# Editing a minibinder against a bacteriophage CI repressor

The target is the bacteriophage CI repressor protein from Leptospira.

Target sequence: MSRENYGIADIFMNSRIKKIYEDSGLTQIDFATKLGISHGSLNDLLTGRSKKPSHKTILAMRTEFNINPLWLLTGEGPMFASAEDVDRSNRLNAEFGLLHRLRPLPKLRKIITILEKIPESKLDQVEGILKTFMEK

Starting binder: MSRVSEEKREELLKLMRDYIDEKDDEKKDDLFYDSVSVLIDVAKNSPLDEAHRLFEKMLDVAEDISEEFLTSLSEEFKKLSEANQ

This is the structural model for those sequences.
Amino acid sequence: MSRENYGIADIFMNSRIKKIYEDSGLTQIDFATKLGISHGSLNDLLTGRSKKPSHKTILAMRTEFNINPLWLLTGEGPMFASAEDVDRSNRLNAEFGLLHRLRPLPKLRKIITILEKIPESKLDQVEGILKTFMEK
Amino acid sequence: MSRVSEEKREELLKLMRDYIDEKDDEKKDDLFYDSVSVLIDVAKNSPLDEAHRLFEKMLDVAEDISEEFLTSLSEEFKKLSEANQ
């Protein structure tokens, strides 16, 4: 297989979506349901009438079928994500609720931005200082 | 130290920040694919494992996760730019 010969991997995304569908063993209706799109939208992707799935569809392929996003978008690399990539995504999704709650708290978000600029060698000291403000 | 890599990093960060703030799904799609185009341009000249990590971090941001993940994306892009120069 000579991926170097194509150079423009993104022009073949519809065929990679078709491969995911064919490998799944699902009907088009069941496959579309797992992606959270209509059967008609899936058919448009499979026939090439639609050239760009929504960002939500791409994310669903990552979560529902363990698809490597680099492979899906470019054709490079393995078709499936590694266990490390899945674990990293799960950890970040678990933190989503916290960071969303911080969005309406501009002073706290600003403090977090300041903390991000502190050299790693000093973060233990900063943590100790912050703990003095926590009730005790 | 490439000005082109720094320009691409700033372009990506602006697009993803706009993506986080955008509420219209169609406009979010446009911002997402503009970000993908920047990453594809960078990935053509990058080691595969580095490009993969950068795409994964972009997708973490695309799930509307936050400015913290945007900072992580910026740091990963910076590492990729330094490795290529």

Every structure and binding change described here is a computer prediction, not an experimental observation.

## Trial 1

The starting binder has no reliable placement on the target, so its contacts are unknown. Can you tell whether Lys8→Gln and His52→Met damage the interface?

No damage is predicted: binding likely benefits, and both edits stay. Met52, on binder helix 3, settles against target Asn68, Leu70 and Pro78, while Gln8, on helix 1, makes no lasting contact. Flexible, nonpolar methionine plausibly suits that patch, though neither edit is tested alone.

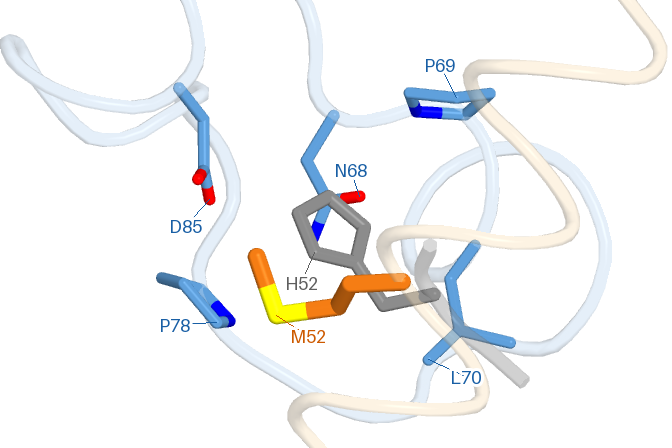
His52→Met near target Asn68, Leu70 and Pro78, with the old side chain gray, the new one orange and target residues blue. Here and below, any dashes link polar atoms that lie close in one sampled model; the discussion ignores those that don't recur across predictions.

## Trial 2

Binder Ile40, on helix 2, touches target Tyr6 and Thr74. Glu56, on helix 3, meets target Pro69 and holds Arg62 through a salt bridge and a backbone hydrogen bond. Would a variant with Ile40→Ala and Glu56→Asn outcompete the best design so far?

Yes, it is predicted to, and both edits carry forward. Ala40 only grazes Thr74, Asn56 trades the salt bridge for a hydrogen bond, and binder Phe55 gains contact with Thr74. Shorter side chains may let the helices settle better.

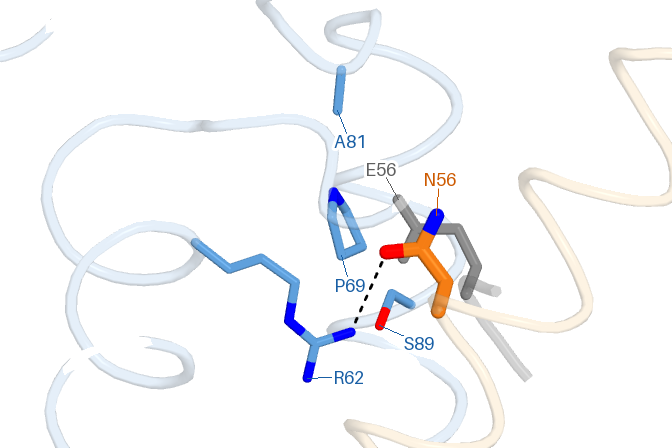
Glu56→Asn beside target Arg62 and Pro69.

## Trial 3

On binder helix 2, Asp29 rests against target Ser54 and hydrogen-bonds to the backbone and side chain of His55, while Asp34 brushes target Ser2. Should you expect Asp29→Gln and Asp34→Phe to boost binding?

No, expect a steep decline, so neither is kept. Gln29 bonds to the backbone of target Lys52 instead, Phe34 finds no steady partner, and binder Lys28 also leaves His55. Losing the hold on His55 may explain the drop.

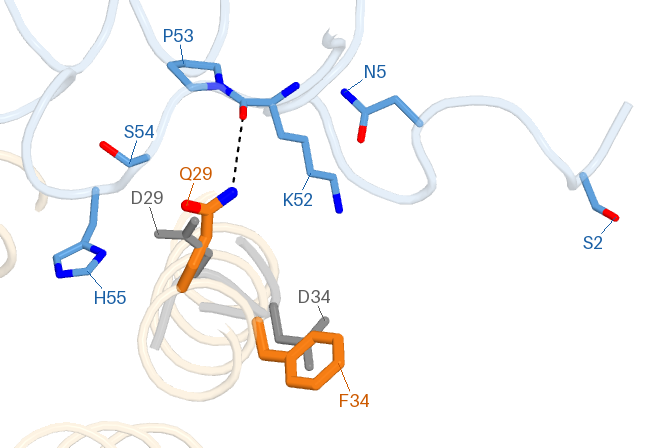
Asp29→Gln and Asp34→Phe with target Ser2, Lys52, Ser54 and His55.

## Trial 4

On binder helix 3, Leu48 lies against target Gly77, and Ala51 against target Leu70. Are Leu48→Val and Ala51→Val likely to harm binding?

Yes, severe harm is predicted, and both are dropped. The binder no longer docks convincingly. Valine branches close to the backbone and may crowd Leu70 where alanine fits.

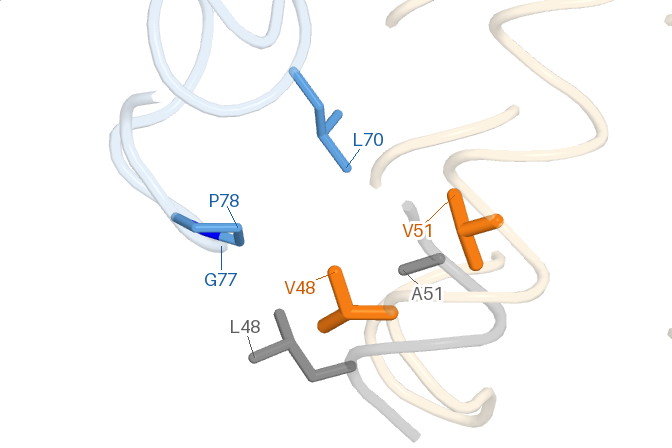
Leu48→Val and Ala51→Val near target Leu70, Gly77 and Pro78.

## Trial 5

Binder Tyr19, on helix 1, leans on target His55. Does Tyr19→Phe make a weaker or stronger partner?

Stronger, by prediction, and the edit stays. Phe19 keeps the same contact, so contacts alone do not explain the gain. Perhaps tyrosine's hydroxyl is partly buried without a bonding partner.

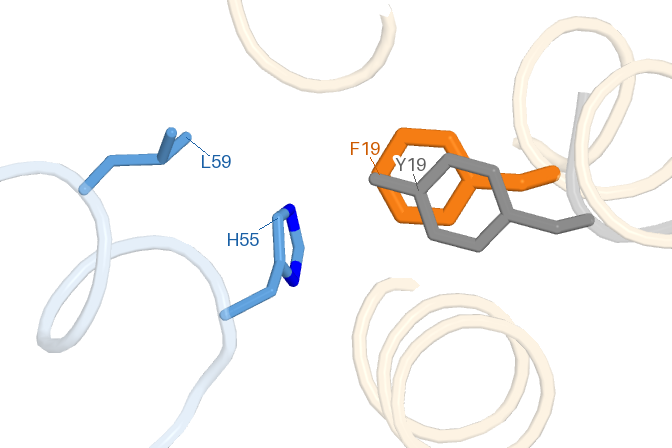
Tyr19→Phe beside target His55 and Leu59.

## Trial 6

Binder Asp60, on helix 3, forms a salt bridge with target Arg62. Can you tell whether Asp60→Tyr damages the interface?

Yes, modelled binding suffers greatly, so Asp60 remains. Tyr60 touches Arg62, reaches target Leu92 and Asn93, and hydrogen-bonds to Ser89. However, the salt bridge goes, along with binder Asn56's backbone bond to Arg62, Ala51's contact with target Leu70 and Met52's with target Pro78. The new contacts apparently cannot repay those losses.

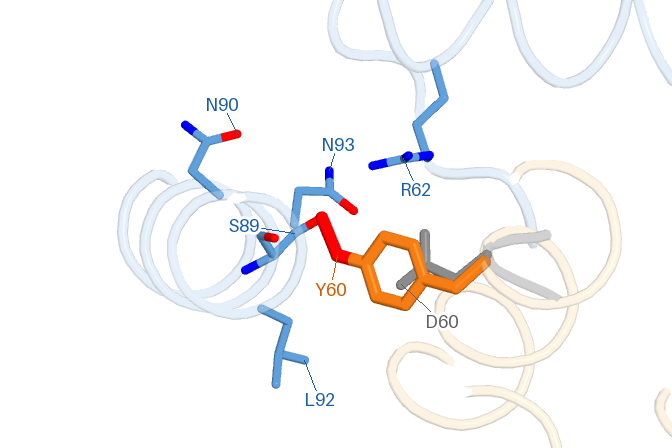
Asp60→Tyr near target Arg62, Ser89 and Leu92, with the old binder overlaid on the new pose.

## Trial 7

Binder Met52 touches target Asn68, Leu70 and Pro78, while binder Leu59, also on helix 3, nestles against target Leu59, Arg62 and Pro69. Would Met52→Glu with Leu59→Phe outcompete the best design so far?

Plausibly not; they are evenly matched in the prediction, and neither edit is adopted. The binder shifts, and Phe59 additionally reaches target Ile58 and Leu73. Glu52 loses Pro78 and sits near the likewise negative target Asp85, so gains and losses may cancel.

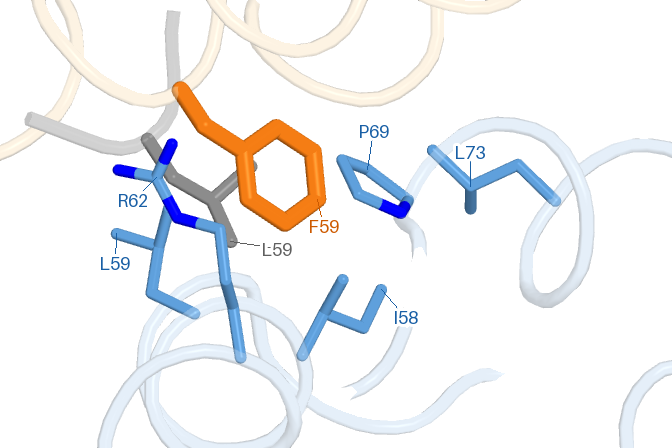
Leu59→Phe near target Ile58, Leu59 and Leu73, with the old binder overlaid on the new pose.

## Trial 8

Binder Asp60 pairs with target Arg62, while Asp64, a turn further along, has no stable contact. Should you expect Asp60→Ile and Asp64→Lys to boost binding?

No, expect a large decline; both are discarded. The binder moves, Ile60 touches target Leu92 instead, and Lys64 remains unengaged. Removing the negative charge beside Arg62 is again a plausible cause.

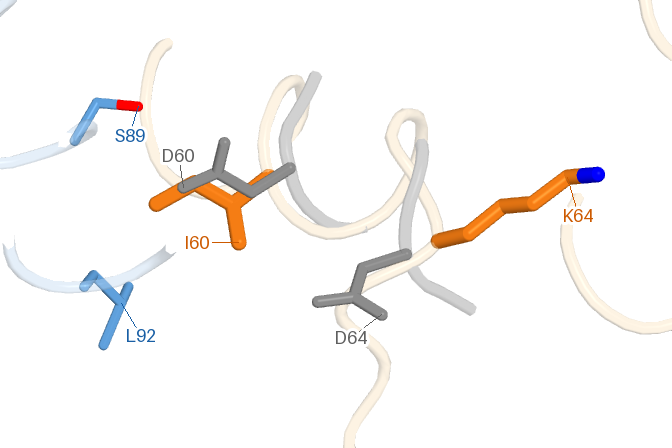
Asp60→Ile and Asp64→Lys with target Ser89 and Leu92, the old binder overlaid on the new pose.

## Trial 9

On binder helix 3, Arg53 has no steady partner, while Leu59 sits among target Leu59, Arg62 and Pro69. Are Arg53→Gln and Leu59→Gln likely to be harmful?

Yes, predicted binding falls sharply, and neither stays. No dependable placement emerges. Polar glutamine probably suits this largely nonpolar site poorly, though the edit at 53 could contribute.

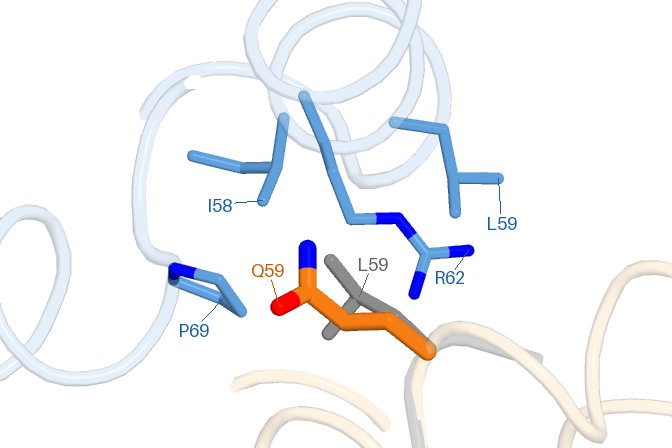
Leu59→Gln near target Leu59, Arg62 and Pro69, with the variant overlaid on the earlier pose.

## Trial 10

Binder Met52 still covers target Asn68, Leu70 and Pro78, and binder Leu59 meets target Leu59, Arg62 and Pro69. Do Met52→Gln and Leu59→Phe make a weaker or stronger partner?

Apparently neither, as computed, so the design is unchanged. Gln52 hydrogen-bonds to Asn68, and Phe59 again adds target Ile58 and Leu73. The binder shifts, however, and its Asn56 leaves Arg62 and Pro69 for target Asp85, possibly offsetting the extra packing.

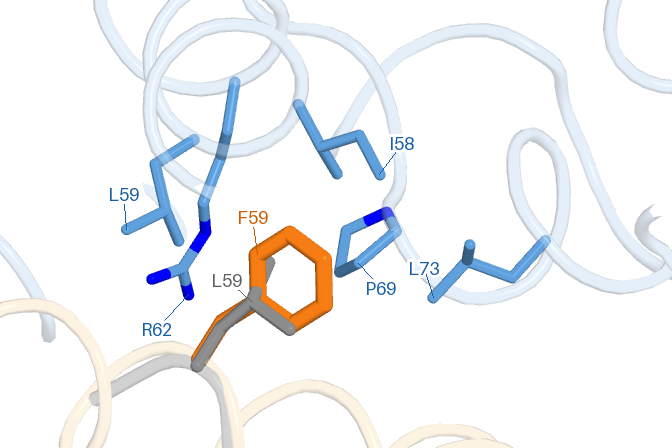
Leu59→Phe near target Ile58, Arg62 and Leu73, with the old binder overlaid on the new pose.

## Trial 11

Binder Phe55, on helix 3, spans target Pro69, Leu70, Leu73 and Thr74. Binder Phe69, on helix 4, makes no lasting contact. Can you tell whether Phe55→Trp and Phe69→Gln damage the interface?

Yes, binding is predicted to suffer badly, and both are rejected. Trp55 retains only Pro69 and Leu70, and binder Ala51 and Met52 slip off Leu70. Tryptophan may be too bulky, or losing Phe69 may disturb the binder's own fold.

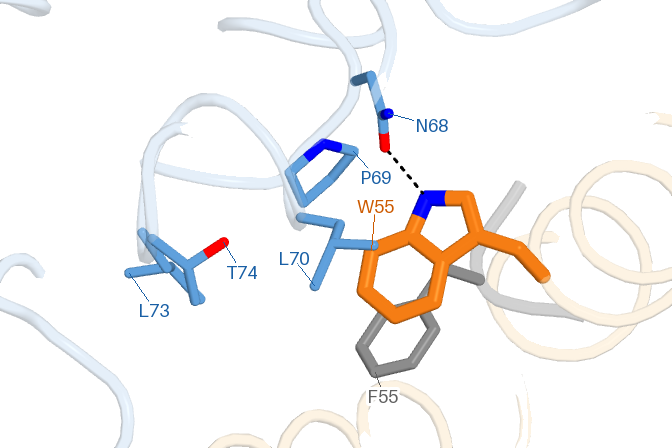
Phe55→Trp with target Pro69, Leu70, Leu73 and Thr74.

## Trial 12

Binder Arg3, on helix 1, has no stable contact, while Asp29 touches target Ser54 and hydrogen-bonds to His55. Would Arg3→Glu with Asp29→Ser outcompete the best design so far?

No, it is predicted to lose heavily and is set aside. The binder finds no trustworthy position. Serine may be unable to reproduce aspartate's bonds to His55, although the charge reversal at 3 could also matter.

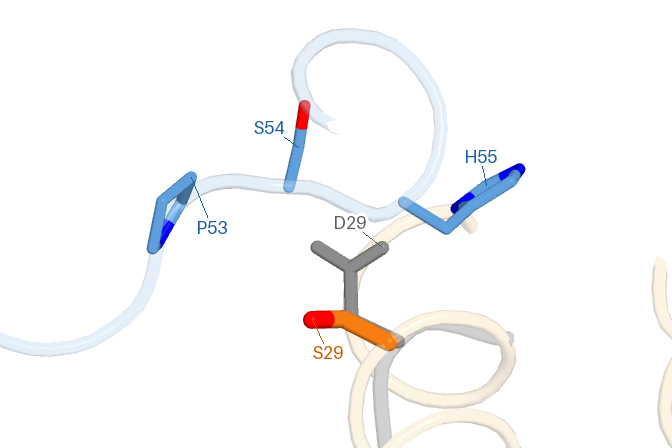
Asp29→Ser near target Ser54 and His55, with the variant overlaid on the earlier pose.

## Trial 13

Binder Glu68, on helix 4, does not consistently touch the target. Should you expect Glu68→Ala to boost binding?

No, expect essentially no change; Glu68 remains. Alanine makes no steady contact either, suggesting that this position lies outside the interface.

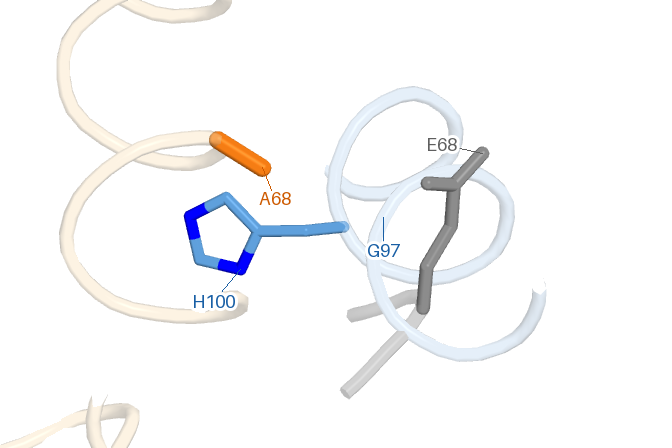
Glu68→Ala with target Gly97 and His100, the old binder overlaid on the new pose.

## Trial 14

Binder Ser35, on helix 2, and Ile65, in a loop, both lack lasting target contacts. Are Ser35→Ala and Ile65→Glu likely to be harmful?

No, they are predicted to help, and both carry forward. The binder shifts, but neither new residue engages the target, so their contacts offer no explanation. Alanine may steady its helix, and glutamate may suit an exposed loop.

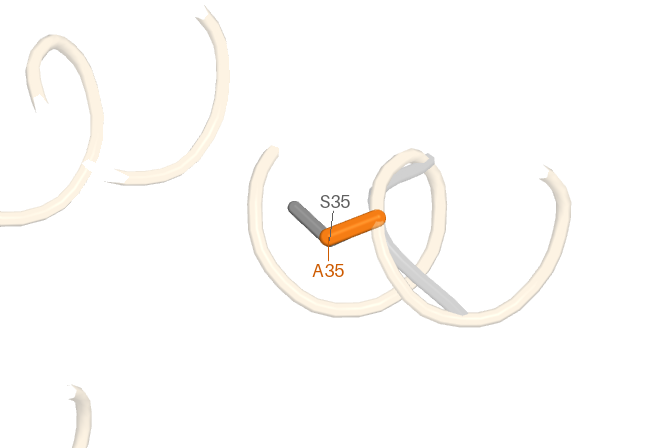
Ser35→Ala, with the old binder overlaid on the new pose and no target residue near enough to draw.

## Trial 15

Binder Val36, on helix 2, meets target Leu73. Glu63, on helix 3, touches target Leu59 and forms a salt bridge with Arg62. Do Val36→Ala and Glu63→Ala make a weaker or stronger partner?

Neither, the prediction suggests, and they are not retained. Ala36 just brushes Leu73, while Ala63 keeps the leucine contact without the bridge. That bridge seems dispensable, perhaps because binder Asp60 still pairs with Arg62.

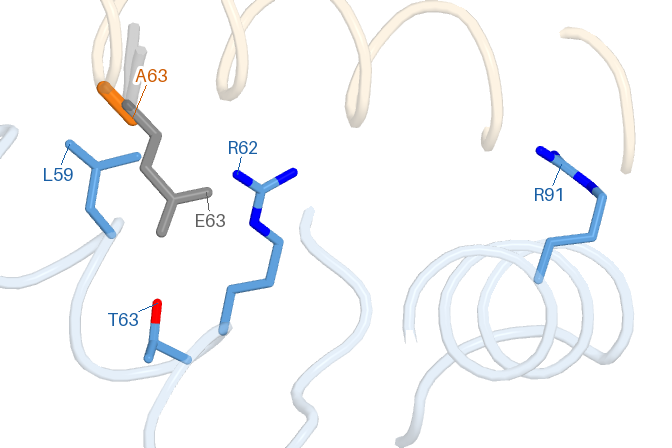
Glu63→Ala beside target Leu59 and Arg62.

## Trial 16

Binder Ala51 lies against target Leu70, while Asn56 hydrogen-bonds to target Arg62 and touches Pro69. Can you tell whether Ala51→Phe and Asn56→Lys damage the interface?

Yes, computed binding suffers severely, and both are dropped. The binder moves, Phe51 has no steady contact, and Lys56 only skims Arg62. Binder Phe55 also loses target Pro69 and Leu73. Crowding at 51, repulsion between lysine and arginine, or both could be responsible.

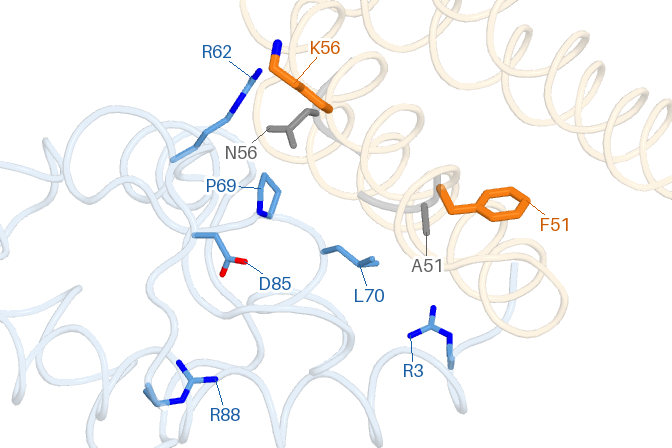
Ala51→Phe and Asn56→Lys with target Arg62, Pro69 and Leu70.

## Trial 17

Binder Glu63 contacts target Leu59 and pairs with Arg62, while the binder's terminal Gln85 has no regular partner. Would Glu63→Ala with Gln85→Asn outcompete the best design so far?

Plausibly not; they are modelled as about equal, so neither edit stays. Ala63 still touches the leucine and Asn85 remains free, further suggesting that this salt bridge adds little.

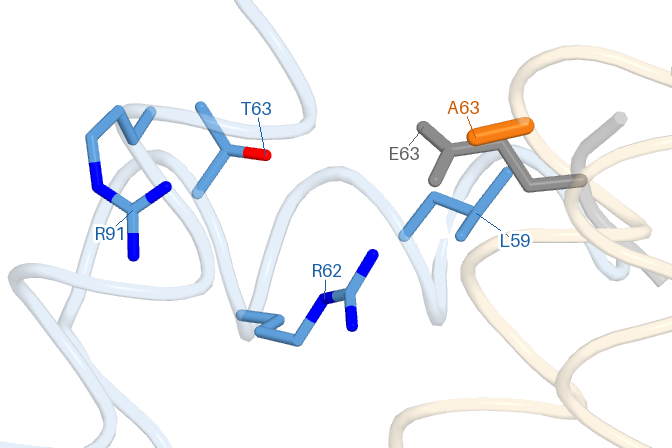
Glu63→Ala near target Leu59, Arg62 and Thr63.

## Trial 18

Binder Leu48 rests on target Gly77, while Ser72, on binder helix 4, makes no stable contact. Should you expect Leu48→Val and Ser72→Ala to boost binding?

No, expect about the same, and neither is kept. Val48 lightly touches target Leu70, Gly77 and Pro78, and Ala72 stays unengaged. Tolerance of Val48 here points to Ala51→Val as the likelier problem in trial 4.

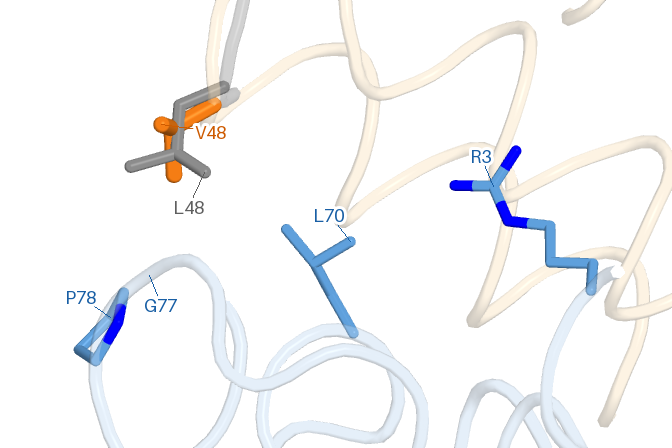
Leu48→Val near target Leu70, Gly77 and Pro78.

## Trial 19

Binder Leu59 fits against target Leu59, Arg62 and Pro69. Is Leu59→Gly likely to harm binding?

Yes, a large loss is predicted, so leucine stays. The binder shifts, and Gly59 loses Pro69 and scarcely reaches the other two. Glycine probably leaves a hollow in the interface and may loosen the helix.

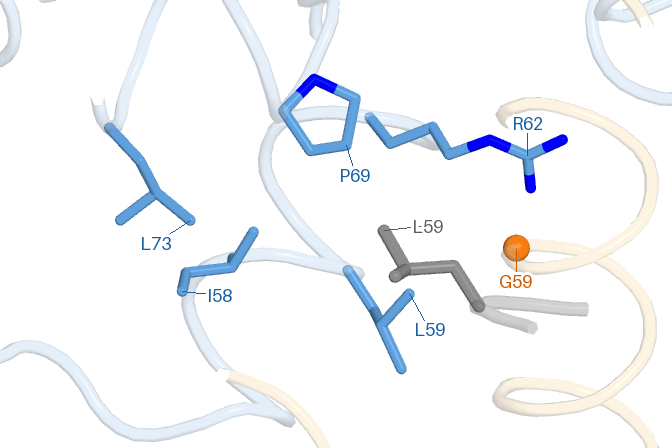
Leu59→Gly with target Leu59, Arg62 and Pro69.

## The resulting design

The best design overall comes from trial 14 and is predicted to bind far better than the start. It carries Lys8→Gln, Tyr19→Phe, Ser35→Ala, Ile40→Ala, His52→Met, Glu56→Asn and Ile65→Glu.

Final binder: MSRVSEEQREELLKLMRDFIDEKDDEKKDDLFYDAVSVLADVAKNSPLDEAMRLFNKMLDVAEDESEEFLTSLSEEFKKLSEANQ

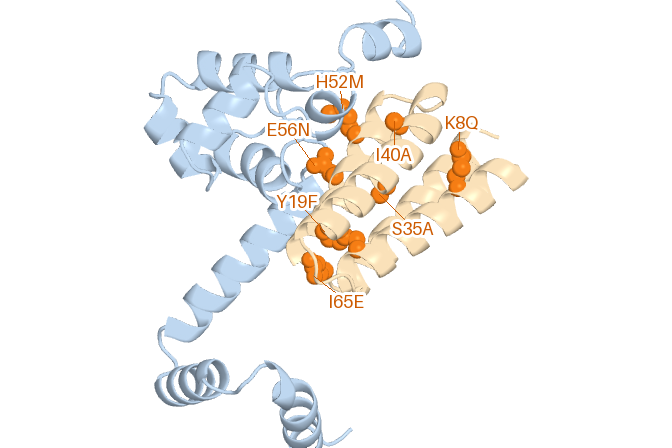
The final complex, with the target pale blue, the binder pale orange and side chains that differ from the start as orange spheres.

## What this target wants from a binder

The predictions favor a nonpolar face on binder helix 3, laid across target Leu59, Pro69, Leu70 and Leu73. Binder position 59 needs hydrophobic bulk: leucine serves and phenylalanine appears tolerated, but avoid glycine and probably glutamine. Paired edits suggest keeping alanine at 51 and phenylalanine at 55 without enlarging either. Methionine suits 52, although polar replacements hold level alongside Phe59.

Around target Arg62, the predictions favor binder Asp60's negative charge and Asn56's hydrogen bonds, while Glu63's salt bridge looks optional. Avoid bulky uncharged residues at 60 and, more tentatively, positive charge at 56.

At target His55, they favor phenylalanine over tyrosine at binder position 19 and, judging from paired edits, a hydrogen-bonding aspartate at 29. Binder Lys28, Phe32 and Tyr33 complete this patch, reaching target His55, Ile58 and Pro53 respectively, though no edit tests them.